The target is a T9SS C-terminal target domain-containing protein from Chryseotalea sanaruensis, possibly a single domain of it: MTNARSLQITPDCDQFNVKVTVDQNNKVVLEVTGLKGKQLLHLVGNKGFAKQNISEEELNNLGKGSYVLIVIDQKGSENFCQKHVDFTIN

The starting binder was a nanobody (VHH) of 117 residues: QVQLVESGGGLVQSGDSLRLSCTASGRIDDDYTMGWYRQAPGKRRELVADIFMGGLTNYADSVKGRFTISRDNTKDTVYLQMNSLKPEDTAVYYCNAEHRRTERHYWGKGTQVTVSS

Modelled complex:
């Protein structure tokens, strides 16, 4: 049970949900619900690959590998919600 | 369980620089997003900066270009370099760690930064 002070510090992200699936054509399907601000996407892959502010279009041009997509709901400077989703392109 | 201890706060003048450190008692690795938040008297807490896995960063617009977040996982430490400080930066600064899989947050107790004009 958190006290009322911790609720004022931590952003409420319970409604922010992200699902990533890779279809049979290796197209990445991103489903985001509960977005309240600007969506930002960052991508991390094998062997030190990292790219800030990747587009959804760029997600569909990925080579084979294992990736983590970082999806951020940025509502001004007050709150950030984030989800990390692992996926693989075979 | 992660405990976070901030240091490096203090009283400085407008235009000065200050470097905050946050050291974790447990191991932090790339599965943790580390961040700095701040809260001034009478204001809501706001994000200052995050650093994600892969070294990727986000900044609040109000600090972009002046503040730099960085991390050294060999020392379980995250830093906030604050340049060109303004009285508006006066706040208690809190370190945060969020594990990417459990989404559990850990918070430090904060360090005071006071910028006089």
């Amino acid at each position: 049970m958190t006290n009322a002070r911790s609720l004022q510090i931590t952003p409420d992200c319970d409604q922010f949900n992200v699902k990533v699936t890779v279809d049979q054509n290796n197209k990445v399907v991103l489903e985001v619900t509960g977005l309240k601000g600007k969506q930002l996407l960052h991508l991390v892959g094998n062997k030190g690959f990292a790219k800030q502010n990747i587009s959804e279009e760029e997600l569909n041009n990925l080579g084979k590998g294992s990736y983590v997509l970082i999806v951020i709901d940025q509502k001004g400077s007050e709150n950030f919600c984030q989800k990390h989703v692992d996926f693989t392109i075979n | 369980q992660v405990q976070l201890v901030e240091s490096g706060g203090g009283l400085v003048q407008s235009g000065d620089s200050l470097r905050l450190s946050c050291t974790a008692s447990g191991r932090i690795d790339d599965d943790y997003t580390m961040g700095w938040y701040r809260q001034a008297p009478g204001k809501r807490r706001e994000l200052v900066a995050d650093i994600f896995m892969g070294g990727l960063t986000n900044y609040a617009d109000s600090v972009k270009g002046r503040f730099t977040i960085s991390r050294d996982n060999t020392k379980d430490t995250v830093y906030l370099q604050m340049n060109s400080l303004k009285p508006e930066d006066t706040a208690v600064y809190y370190c945060n760690a969020e594990h990417r899989r459990t989404e559990r947050h850990y918070w430090g107790k904060g360090t005071q930064v006071t910028v006089s004009s």

Residues are numbered sequentially along each chain, not by an antibody scheme. The site lay mostly on the target's strands, where the nonpolar V44, V68, I70, I72 and F80 were accompanied by the polar H42, Q52, Q74, Q82 and H84 and the charged K83 and D86. Loops added target I9, T10 and S77. The nanobody approached this surface with all three CDRs and part of its framework.

All structures and effects on binding described here were computed, and none was measured. Each candidate was made from the best design so far, called the template, and compared with it. The starting binder was the first template.

The first candidate carried L56->Q in CDR2 and was predicted to bind much more weakly. The binder's leucine had rested against target H42, A50, K51 and Q52. With glutamine, the nanobody could not be placed reliably, so there were no new contacts to interpret. A polar amide is costly to shield from water unless it finds hydrogen-bond partners, and it may have suited this spot poorly.

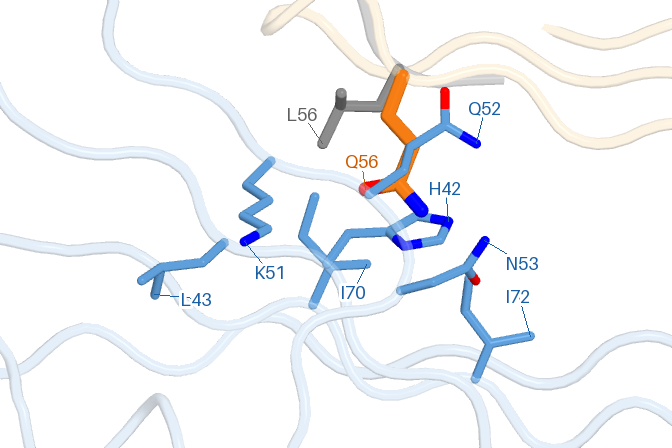
L56->Q laid onto the template's pose near target H42, K51 and Q52, with the old side chain in gray, the new one in orange and target residues in blue. Here and below, any dashes link polar atoms that lie close in one sampled model; the text follows the consensus of the predictions, so the two can differ.

L56->A also had a strongly negative predicted effect, and again no dependable pose emerged. Alanine is nonpolar, but its methyl group could hardly cover the stretch of target from H42 to Q52 that leucine had touched. This suggested that size mattered here as well as polarity.

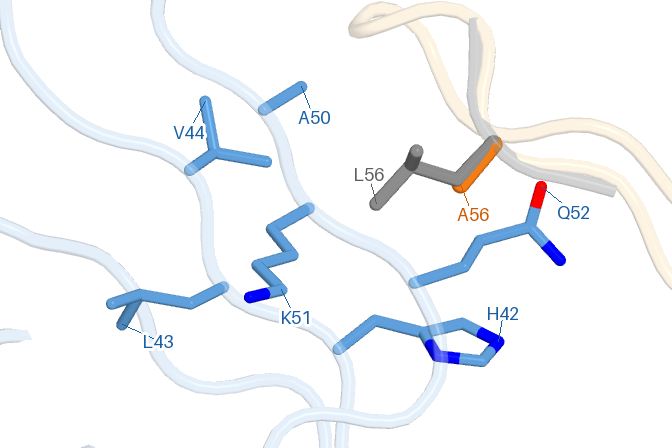
L56->A laid onto the template's pose, with target H42, A50, K51 and Q52.

Two residues further along CDR2, N58->W was predicted to improve binding. Asparagine had touched only target F80. Tryptophan kept that contact, extended to target Q74 and S77, and formed a hydrogen bond with Q74. An indole offers a broad nonpolar face together with an NH donor, which plausibly suited a place where an aromatic residue adjoined polar ones. This candidate became the template.

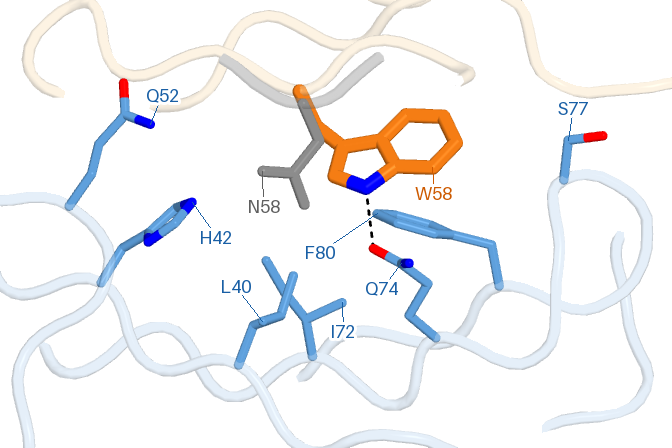
N58->W, shown with target I72, Q74, S77 and F80.

In CDR3, R100->F was predicted to destabilize the complex severely. In the template, the arginine lay against target V68 and H84 and made a salt bridge with target D86. The variant's position on the target was uncertain. Phenylalanine supplies bulk but cannot pair with a carboxylate, so loss of the charge was a likely cause, although the different shape could also have contributed.

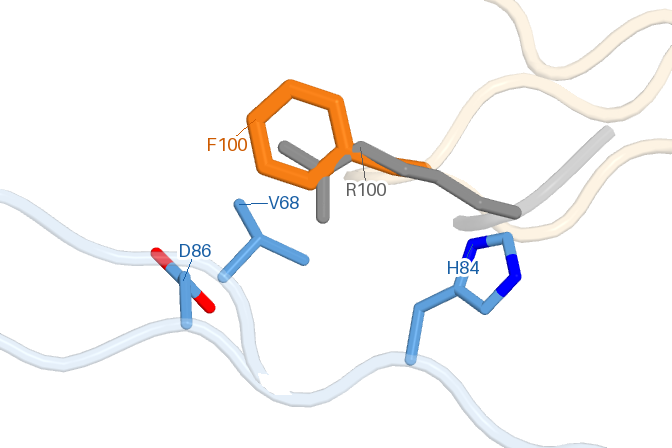
R100->F, shown with target V68, H84 and D86.

The candidate with F52->V in CDR2 ranked far lower. The binder's phenyl ring had spanned target H42, I70, I72, F80 and Q82, whereas valine reached only I70. Neighbors were affected too: binder T33 lost its hold on target Q82 and hydrogen-bonded to target H84 instead, and binder E98 lost its hydrogen bond to Q82. The ring seemed both to cover a largely nonpolar patch and to support the polar contacts around it.

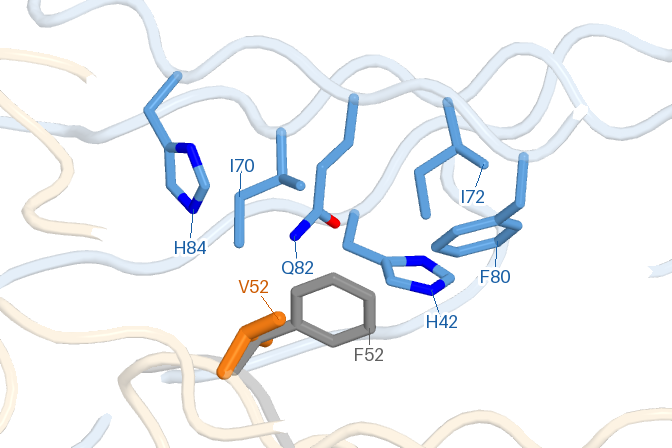
F52->V, shown with target H42, I70, I72, F80 and Q82.

With F52->L, binding was predicted to be weaker, though the drop was smaller than with valine. Leucine likewise touched only target I70. The hydrogen bonds from binder E46 to target S77 and from binder E98 to target Q82 disappeared, as did the contact of binder W58 with S77. Neither aliphatic residue reproduced the ring's coverage, which pointed to a need for a broad, flat side chain.

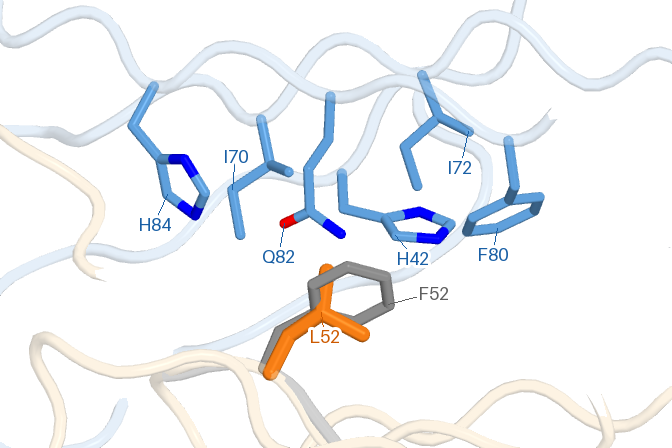
F52->L, shown with target H42, I70, I72, F80 and Q82.

D50->L, also in CDR2, left predicted binding essentially unchanged. The aspartate had only grazed target F80 and Q82. Leucine made fuller contact with F80, and binder E98 settled against target Q82. Putting a nonpolar group in place of a charge beside an aromatic ring looks attractive, but added contact need not mean a better interface. The change was not kept.

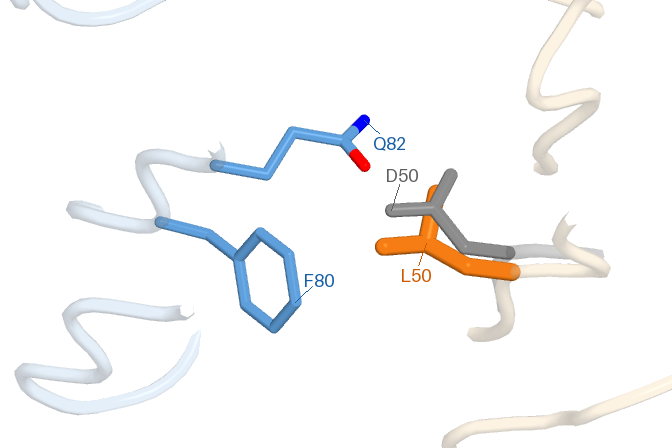
D50->L, shown with target F80 and Q82.

W58->L was predicted to impair binding. Leucine still touched target F80 and picked up I72, but it gave up tryptophan's contacts with Q74 and S77, including the hydrogen bond. Elsewhere, the backbone of binder T57 gained a hydrogen bond to target H42, while binder R45 lost contact with target I9 and binder E46 lost its hydrogen bond to S77. Nonpolar character alone apparently did not account for tryptophan's advantage; its reach toward the polar residues probably counted too.

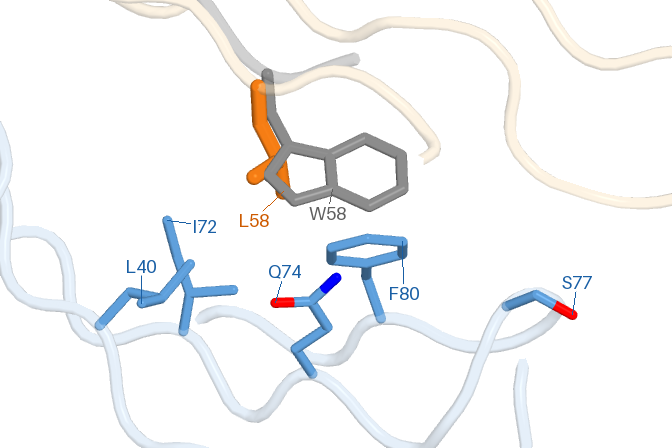
W58->L, shown with target I72, Q74, S77 and F80.

The candidate carrying D50->V ranked level with the template and was not carried forward. Like leucine, valine turned a marginal approach into real contact with target F80, and binder E98 again leaned on target Q82, while binder W58 slipped away from target S77. With an acid and two aliphatic residues faring alike, binder position 50 appeared tolerant.

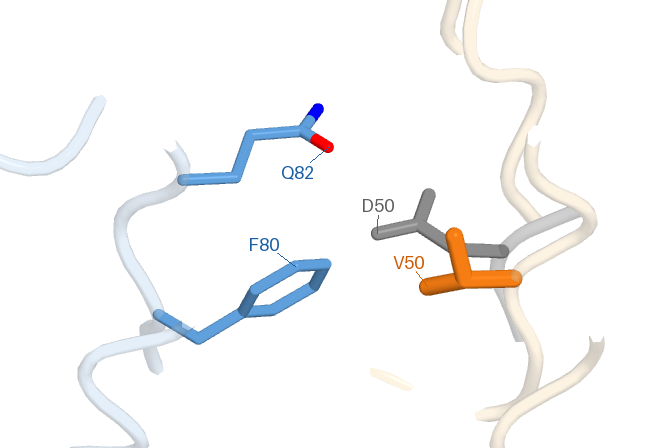
D50->V, shown with target F80 and Q82.

For G54->N in CDR2, the predicted effect was strongly negative. The glycine had only brushed target V44 and A50, and the variant gave no trustworthy pose, so contacts offered little explanation. Glycine can adopt backbone angles that are difficult for other residues, and it leaves room where two surfaces come close. Either property could have mattered in the short loop between binder F52 and L56.

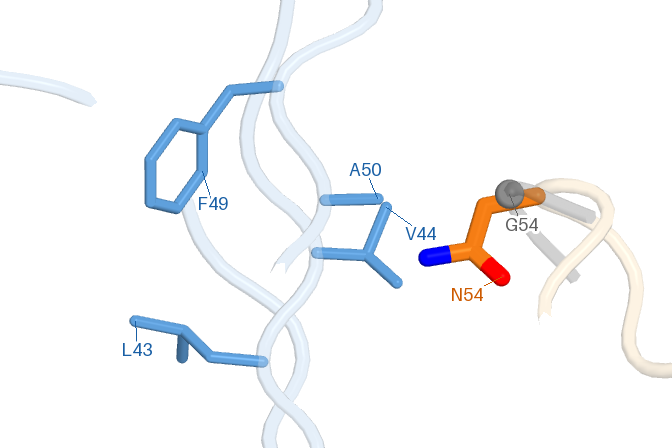
G54->N laid onto the template's pose, with target V44, F49 and A50.

R100->L was predicted to bind far more weakly. No reliable arrangement replaced the one in which arginine had met target V68, H84 and D86. Leucine might imitate the nonpolar stem of arginine, but it is shorter and has nothing to offer D86. As with phenylalanine, hydrophobic surface did not seem to make up for the missing salt bridge.

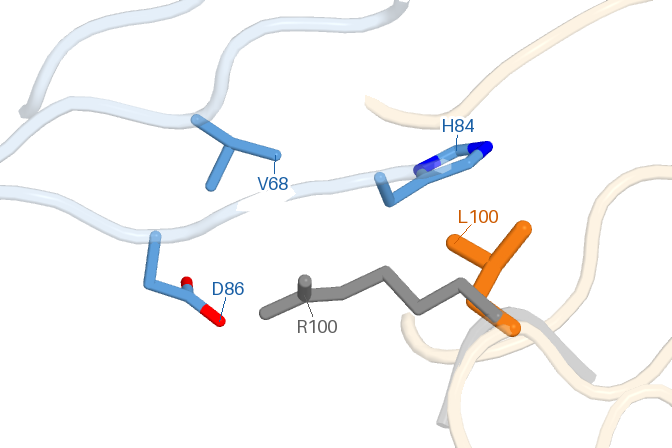
R100->L laid onto the template's pose, with target V68, H84 and D86.

The CDR2 change T57->Y made no appreciable difference to predicted binding. Threonine had hydrogen-bonded to target Q52 through its backbone, an interaction that need not depend on the side chain. Tyrosine preserved it and added contact with Q52, while binder W58 lost its hydrogen bond to target Q74. The gain and loss may have canceled, or both may have been minor. The template kept its threonine.

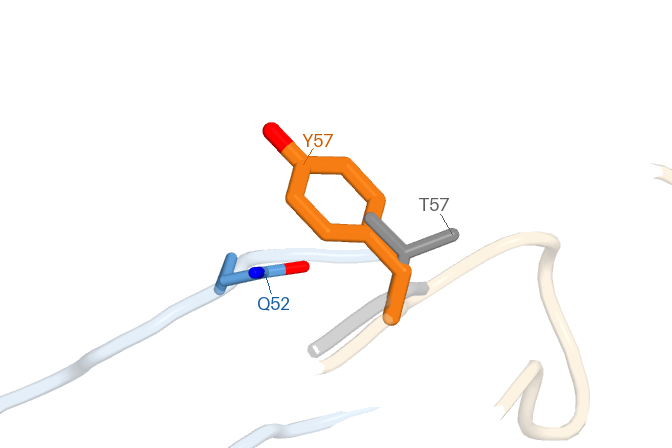
T57->Y, shown with target Q52.

E98->F in CDR3 was predicted to stabilize the complex. Glutamate had formed a hydrogen bond with target Q82, and phenylalanine lay against that same residue without one. A hydrogen bond at an interface competes with bonds to water, and partly burying a carboxylate is expensive. A ring may therefore have covered Q82 at less cost, especially as binder T33 still provided a hydrogen-bond partner. The template now carried N58->W/E98->F.

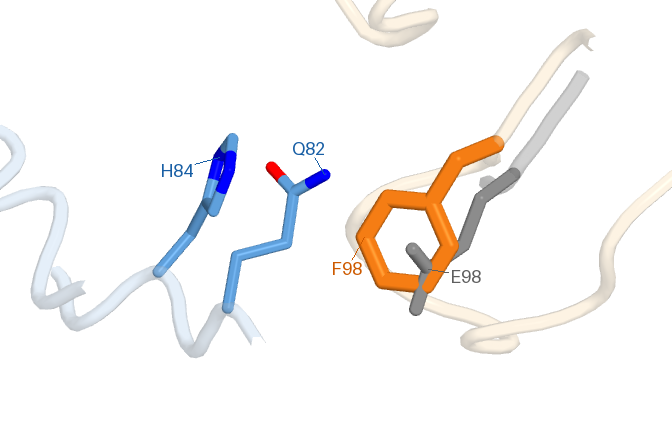
E98->F, shown with target Q82 and H84.

On this template, L56->Q ranked far lower, as it had on the starting binder. The leucine was still seated against target H42, A50, K51 and Q52, and with glutamine the pose again became uncertain. The two aromatic additions elsewhere evidently did not relieve the predicted dependence on this leucine.

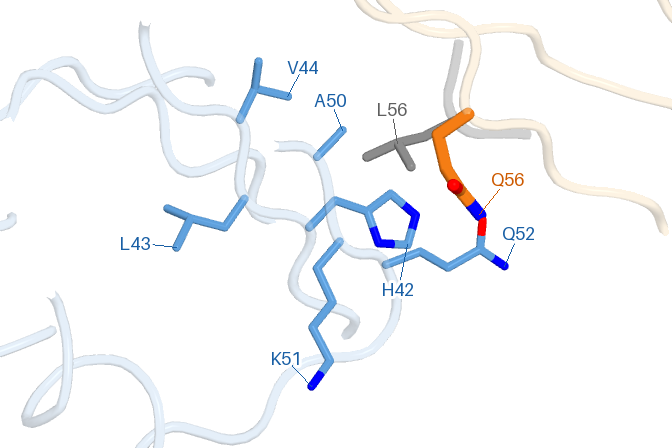
L56->Q laid onto the template's pose, with target H42, V44, A50, K51 and Q52.

R100->S was predicted to impair binding greatly, and the nanobody had no well-defined placement. Serine is polar, but it is neutral and very short. It was unlikely either to cover target V68 and H84 or to reach D86 as arginine had, so polarity by itself appeared to be no substitute.

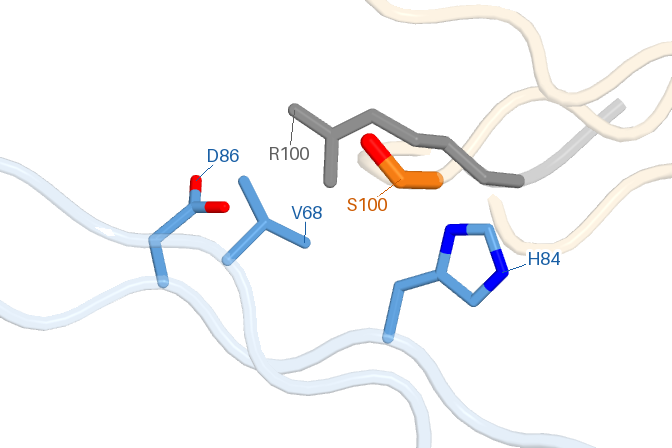
R100->S, shown with target V68, H84 and D86.

A large predicted loss of binding also followed R100->T. Here the nanobody adopted a shifted pose. Threonine retained contact with target H84 but lost V68 and the salt bridge with D86, and further along CDR3, binder H105 parted from target T10. The shift suggested that arginine helped to position the nanobody as a whole.

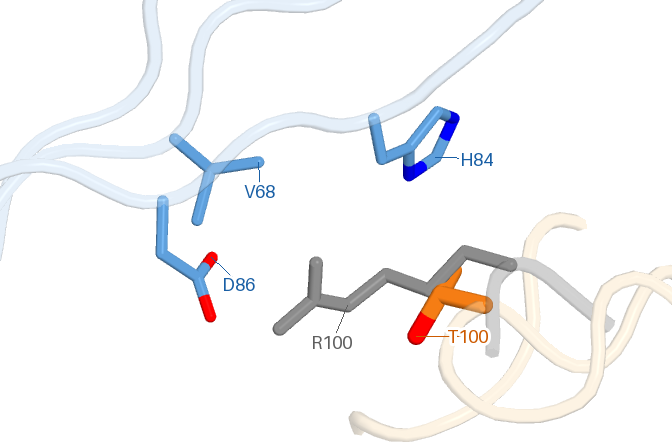
R100->T, shown with target V68, H84 and D86.

L56->M, a conservative change, was predicted to destabilize the complex markedly. Methionine touched the same target residues as leucine, H42, A50, K51 and Q52, and the only contact lost was between binder E46 and target S77. The contacts did not explain so large an effect. Taken with glutamine and alanine, the result may reflect a need for leucine's particular branched shape, which a flexible, unbranched chain matches poorly.

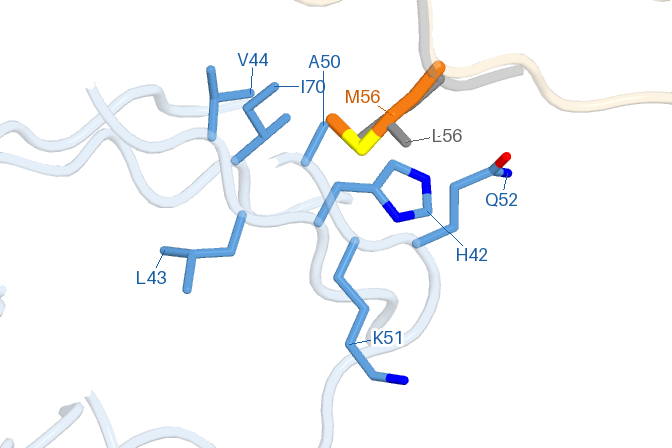
L56->M, shown with target H42, A50, K51 and Q52.

The candidate with R100->M ranked far below the template and could not be positioned with any certainty. Methionine resembles the long, flexible stem with which arginine could lie along target V68 and H84, but it has no charge for D86. Aromatic, aliphatic and small polar replacements had all fared badly, and the simplest reading was that each lacked a positive charge on a long side chain.

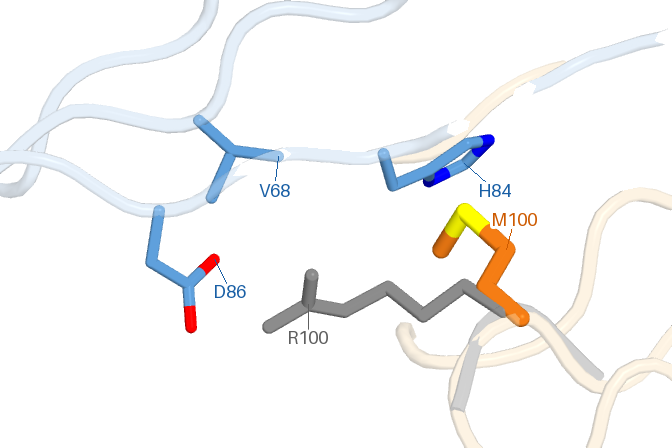
R100->M laid onto the template's pose, with target V68, H84 and D86.

The best design overall was N58->W/E98->F. It was predicted to bind much more tightly than the starting binder, and its interface was modelled with confidence.

Its sequence was: QVQLVESGGGLVQSGDSLRLSCTASGRIDDDYTMGWYRQAPGKRRELVADIFMGGLTWYADSVKGRFTISRDNTKDTVYLQMNSLKPEDTAVYYCNAFHRRTERHYWGKGTQVTVSS

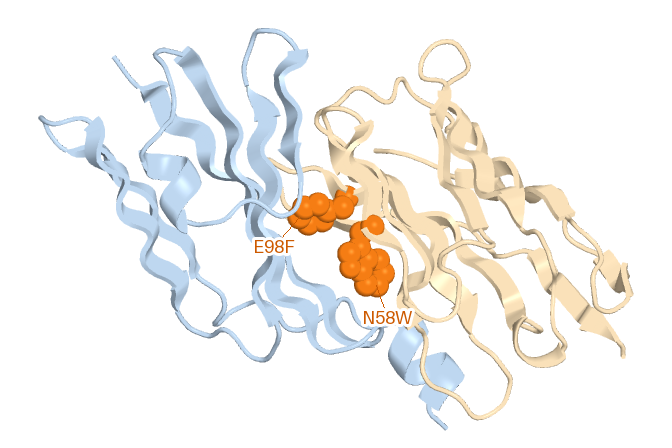
The whole final complex, with the target in pale blue, the binder in pale orange and the changed side chains, W58 and F98, as orange spheres.

For this target, the predictions favor a CDR2 that fits the strands closely. Binder position 52 needs the breadth of phenylalanine over target H42, I70, I72 and F80, and position 56 needs leucine against target H42 and A50 to Q52. Position 54 is best left as glycine, although only asparagine was tried there. In CDR3, position 100 needs arginine, running past target V68 and H84 to pair with D86; lysine was not tested. The predicted gains came from aromatic side chains: tryptophan at binder position 58, reaching from target F80 to Q74, and phenylalanine at position 98, against target Q82.

Other contacts surrounded these in the final model. Binder R44, R101 and E103 formed salt bridges with target E78, D86 and K83, respectively. Binder T33 hydrogen-bonded to target Q82, binder M53 touched target V44 and V68, and the backbone of binder L47 paired with that of target S77. None of these binder residues was varied, so their individual value is unknown.

The predictions argue against smaller aliphatic residues at binder positions 52 and 58, against even a conservative replacement of L56, against adding a side chain at G54, and against neutralizing R100. Positions 50 and 57 tolerated the changes tried, but extra contact there brought no predicted benefit.